The target was a ribosomal subunit interface protein from a Patescibacteria bacterium, possibly a single domain of it. Its site was largely helical, with aromatic and aliphatic side chains set among many arginines and lysines.

Target sequence: MNIYFQTKSVEINQREKNFMAHRLYLFNTFFSWDTNAYIDIERTRPSHHGDDLYYVSIKIDDPQNQYFTEEYQENIRKAFDQAYRDMFRVVRSHRNKSRNLARRAGAKIKKLLKKRR

Starting binder, 90 residues: GEEEENELFLEAIRQLDEQKELFKAAVAEIEEEAREEIAASGDDDEEDEIEEEAFRLSDEVEDEWYDAVEEIRDDYWRAVVAVIDADDAQ

Folding the sequences together gives this model.
């Protein structure tokens, strides 16, 4: 998995980038091919409040599938954590859909045999 | 430090690899049992029921695998944050 960062109105040190990248890299256990992941981070300012909101988006792009999640939170770590958890649900849902499509396409269980229990 | 963070990362990888092998083995056992039951059957409706049950069991095992993966990643996240927060306190 190749991981790319884009930042707007915010500075992220290398240690923070490495931490986010490592967490996404663990996510690669569901993939067996090269993928590109894009992390966009932006500091935003609500027009009527003094507190900043932080935007984080995660895009995972492989040859057949694209996944995208995004969050706004009071700090980057929380926004990334939530976007990451959302990504896990999206990937899990897509894999479930793929199994159901294989079943409807007449996927055969002829290779399935009674096991010893 | 970074060495501690790398050790936590490599341990998480090892645990994830183990869980993936457990998942593969469990699905293989479900598939083997269904194949044996289908081979012993002569009825198309019974074979369809065996296939549906094998799908249901495999879905349950895959959901357990996702839950195990989520737990390993959450434990990793907490451990690394604790290291970072301890370093920043110095």
């Amino acid at each position: 998995m190749n991981i790319y960062f884009q930042t707007k109105s915010v500075e992220i040190n290398q240690r923070e980038k490495n931490f986010m990248a490592h967490r996404l890299y663990l996510f690669n256990t569901f993939f067996s091919w090269d993928t590109n992941a894009y992390i966009d981070i932006e500091r935003t300012r609500p027009s009527h409040h003094g507190d900043d909101l932080y935007y984080v988006s995660i895009k995972i792009d492989d040859p057949q599938n694209q996944y995208f999640t995004e969050e706004y939170q009071e700090n980057i770590r929380k926004a990334f954590d939530q976007a990451y958890r959302d990504m896990f649900r999206v990937v899990r849902s897509h894999r479930n859909k793929s199994r159901n499509l294989a079943r409807r396409a007449g996927a055969k269980i002829k290779k399935l045999l009674k096991k010893r229990r | 430090g970074e060495e501690e963070e790398n050790e936590l990362f490599l341990e998480a990888i090892r645990q994830l690899d183990e869980q993936k092998e457990l998942f593969k083995a469990a699905v293989a056992e479900i598939e083997e049992e269904a194949r044996e039951e289908i081979a012993a059957s002569g009825d198309d409706d019974e074979e369809d029921e065996i296939e549906e049950e094998a799908f249901r069991l495999s879905d349950e095992v895959e959901d357990e695998w996702y839950d195990a993966v989520e737990e390993i990643r959450d434990d990793y996240w907490r451990a690394v944050v604790a290291v970072i927060d301890a370093d920043d306190a110095q």

Helices 1 and 2 of this minibinder faced the site. Binding was never measured, and all structures and outcomes here were computed. Each candidate was made from, and compared with, the best design so far, called the reference. Residues belong to the binder unless marked as the target's.

## Candidate 1: E31K

In the computational screen, E31K was predicted to leave binding unchanged, and it was not kept. Neither side chain at this helix 1 position made steady contact with the target, which probably explains why reversing the charge mattered little.

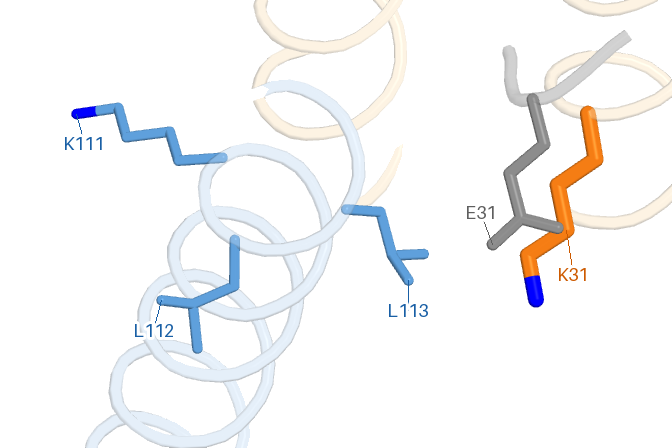
E31K near target K111, L112 and L113, with the old side chain gray, the new one orange and target residues blue. Only one of the repeated predictions is pictured each time, with dashes for its possible hydrogen bonds; the text goes by what most predictions agree on, which may be fewer bonds.

## Candidate 2: F9A

F9A was predicted to be strongly affinity-reducing and was discarded. From helix 1, F9 had rested against target H22, Y25 and L26. With alanine there, no reliable bound arrangement emerged, suggesting that the ring anchored the helix.

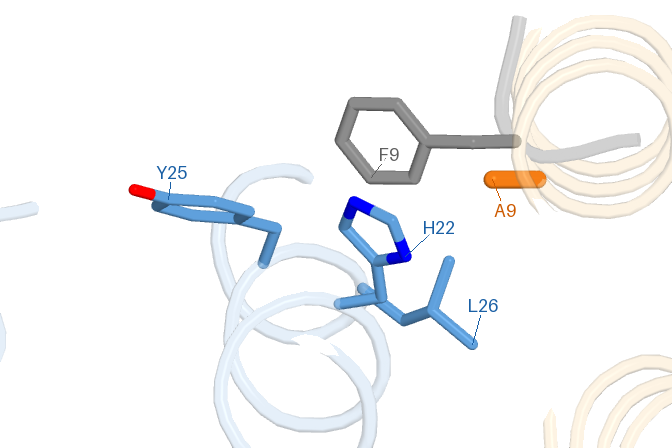
F9A with target H22, Y25 and L26.

## Candidate 3: V81R

V81R left the binder's modelled hold much tighter and became the reference. Valine, on helix 2, had packed against target F19 and R77. Arginine preserved that packing and added a salt bridge to target E16. Its long stem and charged tip apparently suited this mixed surface, despite the like charges of target R23 and R77 nearby.

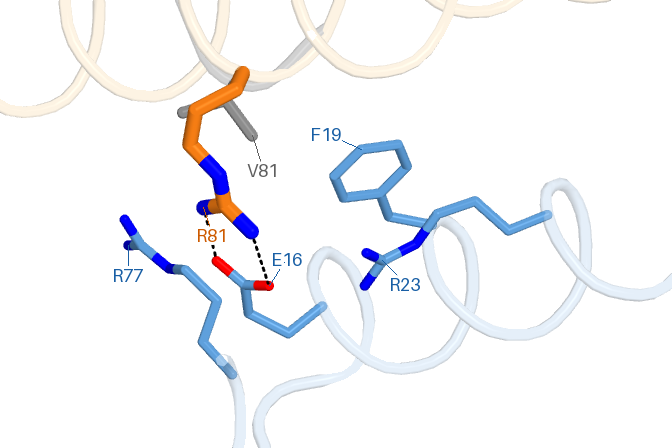
V81R with target E16, F19, R23 and R77.

## Candidate 4: G1K and Y66F

With G1K and Y66F, predicted affinity sank below the reference, and both were dropped. The terminal glycine had grazed target R15, while lysine found no steady partner. On helix 2, F66 retained tyrosine's packing against target F30, F88, R92 and R95 but lacked its hydrogen bond to target R95. Neither change could be blamed individually.

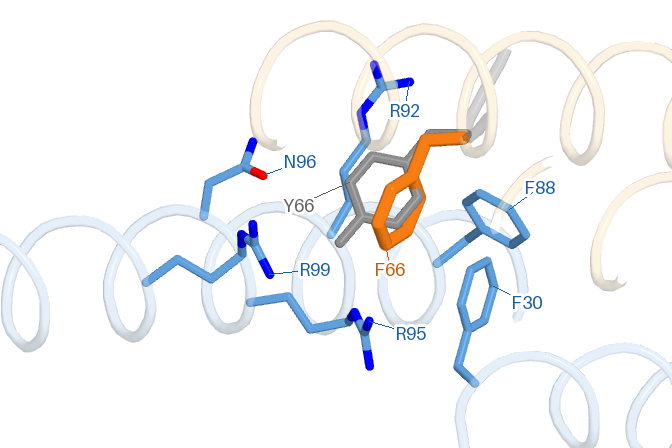
Y66F with target F30, F88, R92 and R95.

## Candidate 5: D85Y

D85Y was predicted to weaken binding and was rejected. Neither residue at this helix 2 position steadily touched the target. W77 lost its packing against target R85, but the contacts offered no clear explanation.

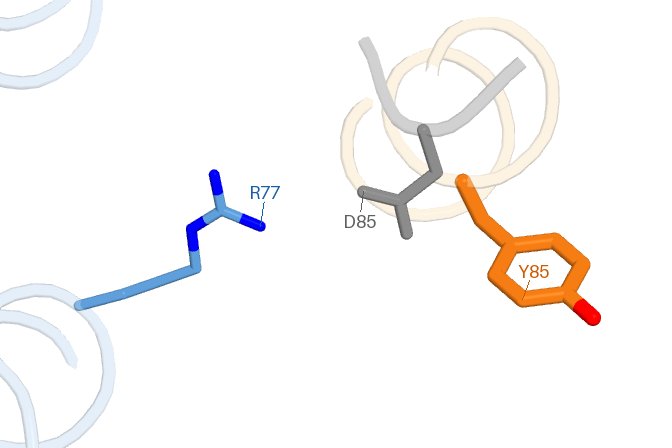
D85Y near target R77.

## Candidate 6: D74E

The computed effect of D74E was affinity-reducing, so aspartate stayed. Both acids formed a salt bridge from helix 2 to target R85. Elsewhere, V69 lost contact with target F88 while other contacts appeared, so the longer side chain may have subtly altered the fit.

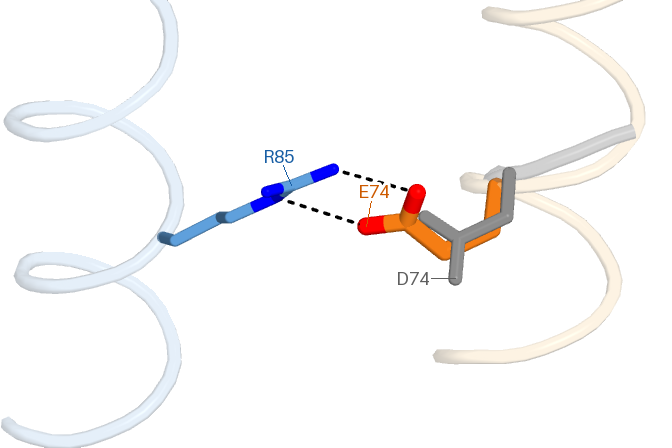
D74E with target R85.

## Candidate 7: V69A

V69A left the predicted hold much looser and was discarded. Valine had fitted against target T29, F30 and F88 from helix 2, whereas alanine made no steady contact. A lone methyl group was probably too small to fill this largely hydrophobic space.

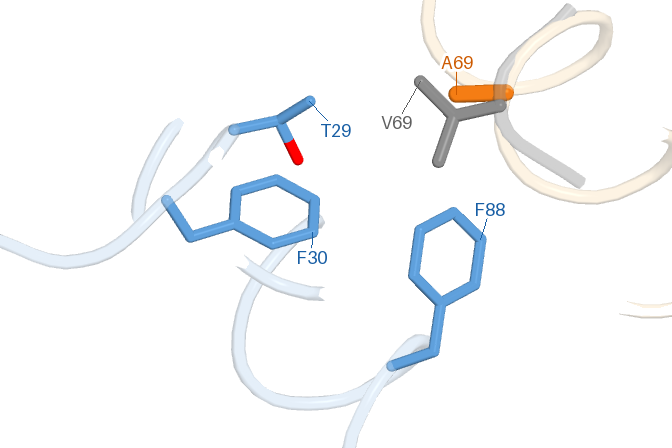
V69A with target T29, F30 and F88.

## Candidate 8: N6L, D44E and Y76W

With N6L, D44E and Y76W, expected affinity fell far below the reference, and none was kept. Position 6 lost a faint contact with target H22, and position 44 still lay against target K114. On helix 2, W76 added target H22 and R23 to tyrosine's partners, target F19 and L26. Broader contact thus did not ensure improvement, though the responsible change remained unknown.

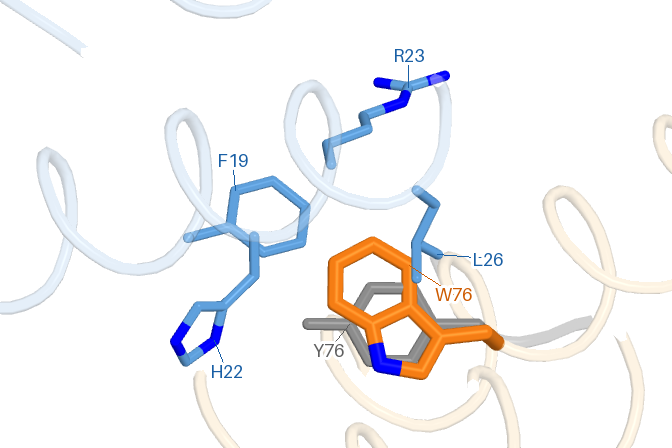
Y76W with target F19, H22, R23 and L26.

## Candidate 9: E70L

The screen predicted that E70L would greatly weaken binding, and it was rejected. Both side chains packed against target F88 from helix 2, but the neighbouring salt bridge between D67 and target R92 disappeared. Removing an acid beside so basic a surface may have been costly.

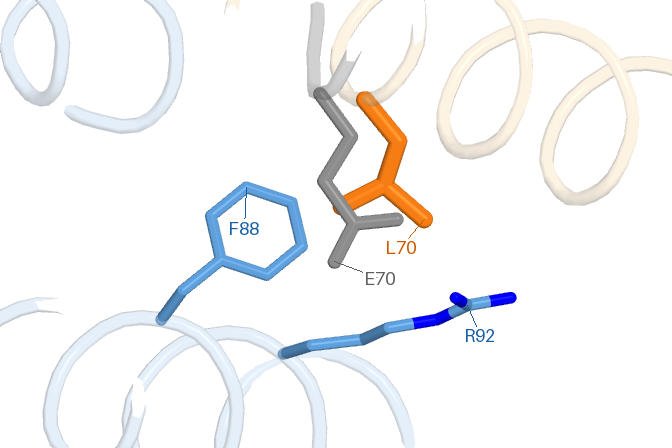
E70L with target F88 and R92.

## Candidate 10: F9D and W77G

Together, F9D and W77G were computed to be strongly affinity-reducing and were dropped. No dependable complex was modelled. F9 had covered target H22, Y25 and L26, while W77, on helix 2, had contacted target R23, D81, Y84 and R85. Given F9A, losing the phenylalanine could have sufficed, leaving glycine's effect unresolved.

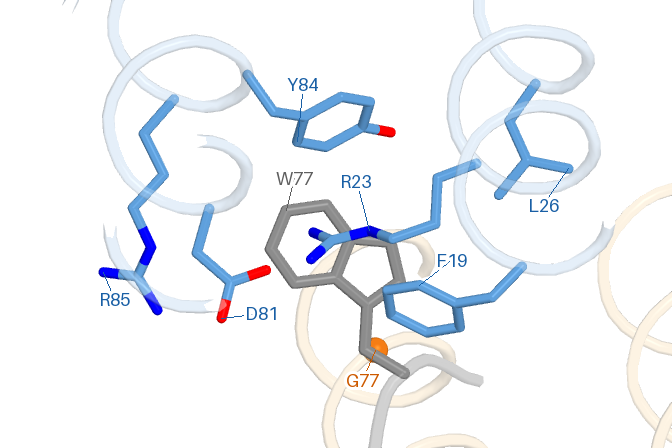
W77G with target R23, D81, Y84 and R85.

## Candidate 11: D44E and D63Y

D44E with D63Y loosened the modelled hold, and neither was kept. Position 44 remained against target K114. On helix 2, Y63 exchanged aspartate's salt bridge to target R92 for a hydrogen bond to target N96, and D67 also lost its bridge to target R92. Poorer pairing of that arginine was a plausible cause, although D44E could have contributed.

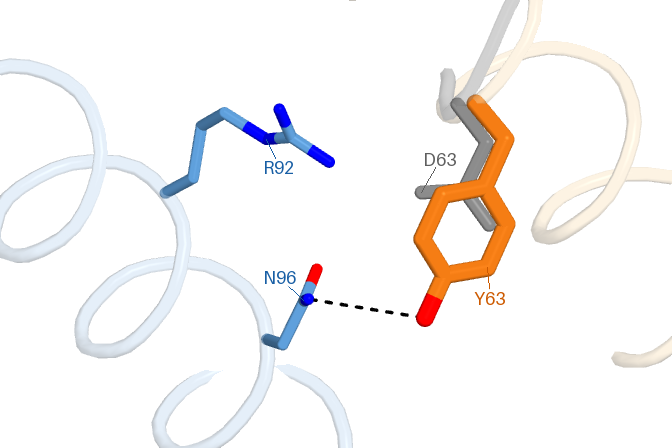
D63Y with target R92 and N96.

## Candidate 12: F55E, Y66F and R81L

The predicted affinity of the F55E, Y66F and R81L variant dropped below the reference, so it was set aside. E55 gained a salt bridge to target R103, but F66 lacked the hydrogen bond to target R95. L81 touched only target F19, giving up the bridge to target E16. That loss was a reasonable suspect after V81R, but was not isolated.

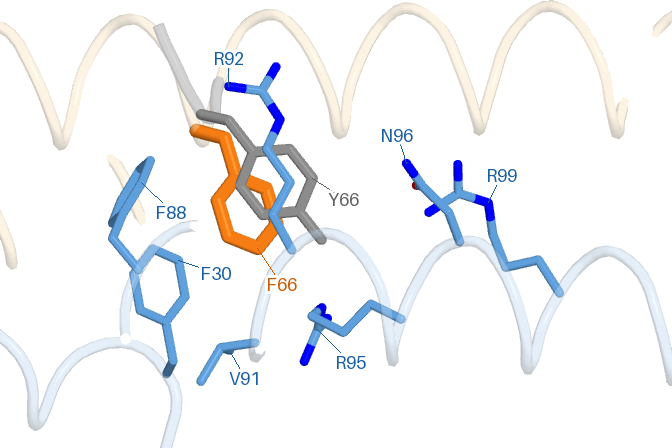
Y66F with target F30, F88, R92 and R95.

## Candidate 13: F55N and W77R

F55N with W77R was predicted to strengthen binding, and this candidate became the reference. On helix 2, N55 stayed against target R103 and added a hydrogen bond to it, as an amide oxygen can. Binder R77 kept only target R23 among tryptophan's partners, despite their like charges. The new hydrogen bond may have helped, but the two effects were inseparable.

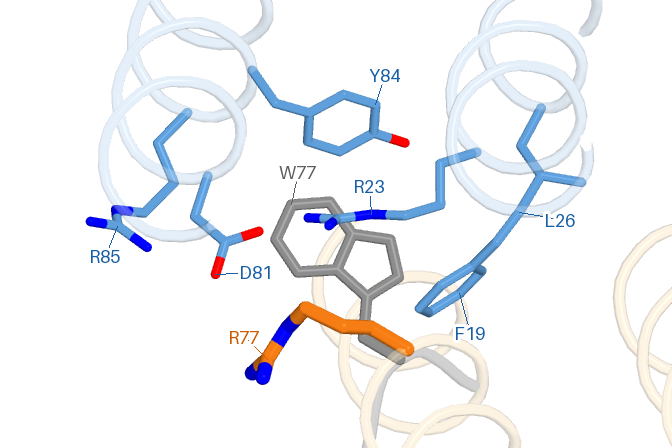
W77R with target R23, D81, Y84 and R85.

## Candidate 14: F9A, N55E and V69N

The combination of F9A, N55E and V69N was predicted to be strongly affinity-reducing and was discarded. It gave no trustworthy bound structure. The changes replaced the ring against target H22, Y25 and L26, the amide bonded to target R103, and the valine beside target F30. F9A alone had shown the same behaviour, so little could be inferred about the others.

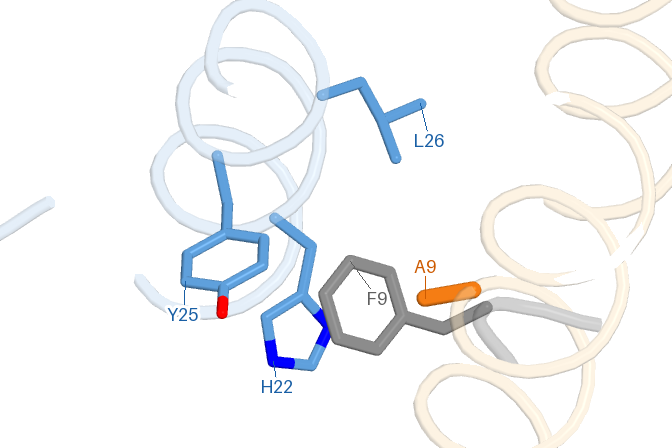
F9A, laid onto the earlier design's pose, with target H22, Y25 and L26.

## Candidate 15: Y66L and D88N

Y66L with D88N left the predicted hold about as it was, and the reference stood. Leucine packed against target F30, F88 and R92 but lost tyrosine's packing and hydrogen bond with target R95. Position 88, on helix 2, had no steady contact either way. The tyrosine hydroxyl therefore seemed dispensable here, cautioning against blaming it for the earlier Y66F results.

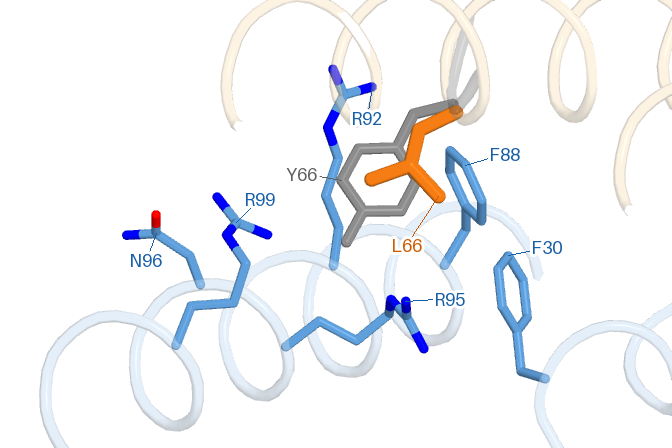
Y66L with target F30, F88, R92 and R95.

## Candidate 16: E5L, D63E and R73L

With E5L, D63E and R73L, computed affinity rose above the reference, and all were carried forward. On helix 1, L5 still packed against target R15, whose salt bridge passed from E5 to E2. E63 kept the bridge to target R92 and also hydrogen-bonded to target N96. On helix 2, L73 gave up arginine's contacts with target Y84 and nestled against target L26, F27 and F88. Leucine plausibly suited that nonpolar patch, though no single change could take the credit.

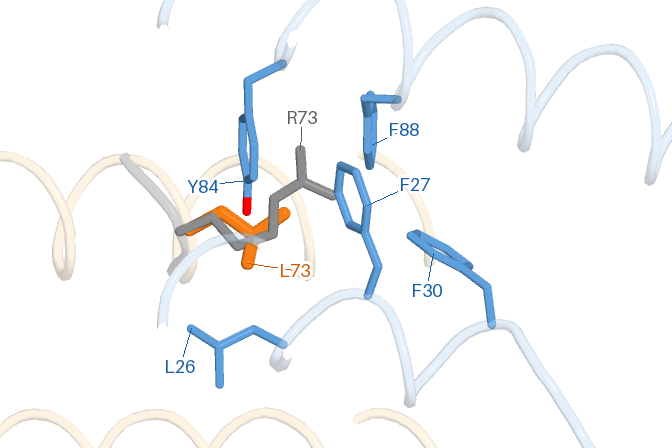
R73L with target L26, F27, Y84 and F88.

## Candidate 17: Y76F and D88N

In the screen, Y76F with D88N was predicted to leave binding essentially unchanged and was not adopted. Phenylalanine reproduced tyrosine's packing against target H22, R23 and L26, while position 88 again had no steady partner. The hydroxyl at position 76 apparently added little.

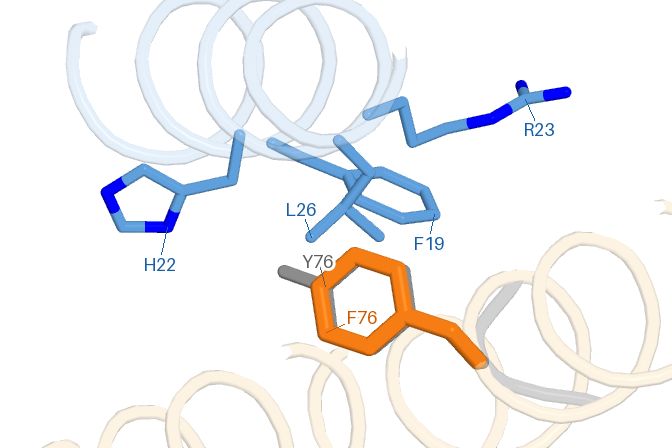
Y76F with target H22, R23 and L26.

## Candidate 18: L16Y, I38L and D48A

L16Y, I38L and D48A together were computed to be strongly affinity-reducing and were rejected. The binder shifted on the target. On helix 1, Y16 left leucine's partners, target L26 and T29, to pack against target F30 and hydrogen-bond to its backbone. L38 lost isoleucine's packing against target K110 and L113, and A48 lost the salt bridge from helix 2 to target K110. Any of these could have unsettled the fit.

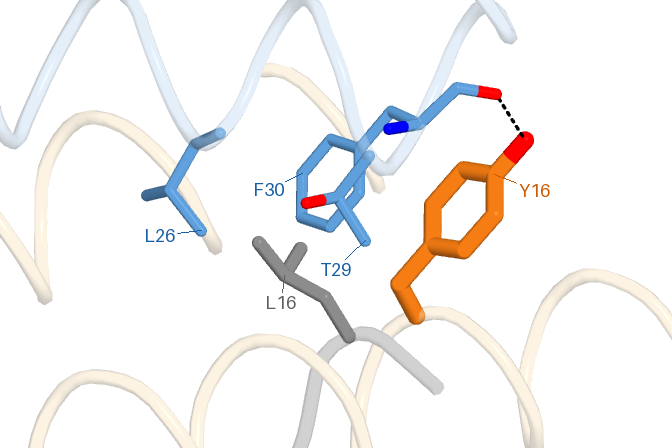
L16Y with target L26, T29 and F30.

## The resulting design

Candidate 16 was the best overall, carrying E5L, F55N, D63E, R73L, W77R and V81R. Its interface was modelled with confidence, and its predicted binding was far stronger than that of the starting design.

Final sequence: GEEELNELFLEAIRQLDEQKELFKAAVAEIEEEAREEIAASGDDDEEDEIEEEANRLSDEVEEEWYDAVEEILDDYRRAVRAVIDADDAQ

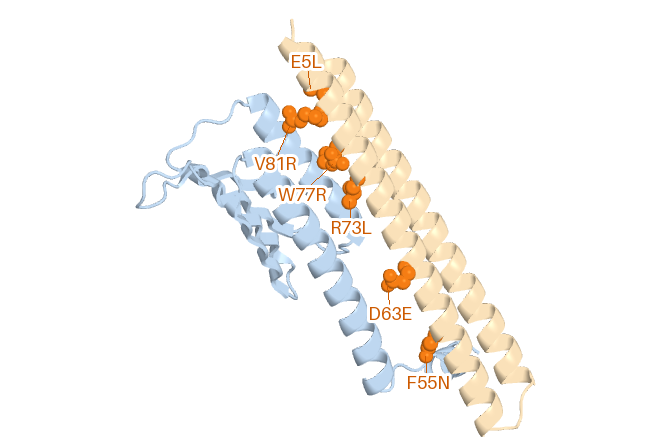
The final complex, with the target pale blue, the binder pale orange and side chains differing from the start as orange spheres.

## What the target favored

The predictions favored a hydrophobic core with charged partners around it. The clearest single-change evidence supported an aromatic ring at binder position 9 against target H22, Y25 and L26, valine's bulk at 69 beside target F30, and arginine at 81 reaching target E16. Glutamate was preferred to leucine at 70, and aspartate to glutamate at 74 and to tyrosine at 85.

Combined changes gave more tentative support to leucine at 73, asparagine at 55 and glutamate at 63. Position 66 tolerated leucine and position 76 phenylalanine. In the final model, acids at 48, 59, 62 and 63 paired with the target's lysine and arginine side chains.

The predictions argued against shrinking F9 or V69, against stripping acids from beside the basic surface, and against assuming that a larger ring or an extra contact would improve binding.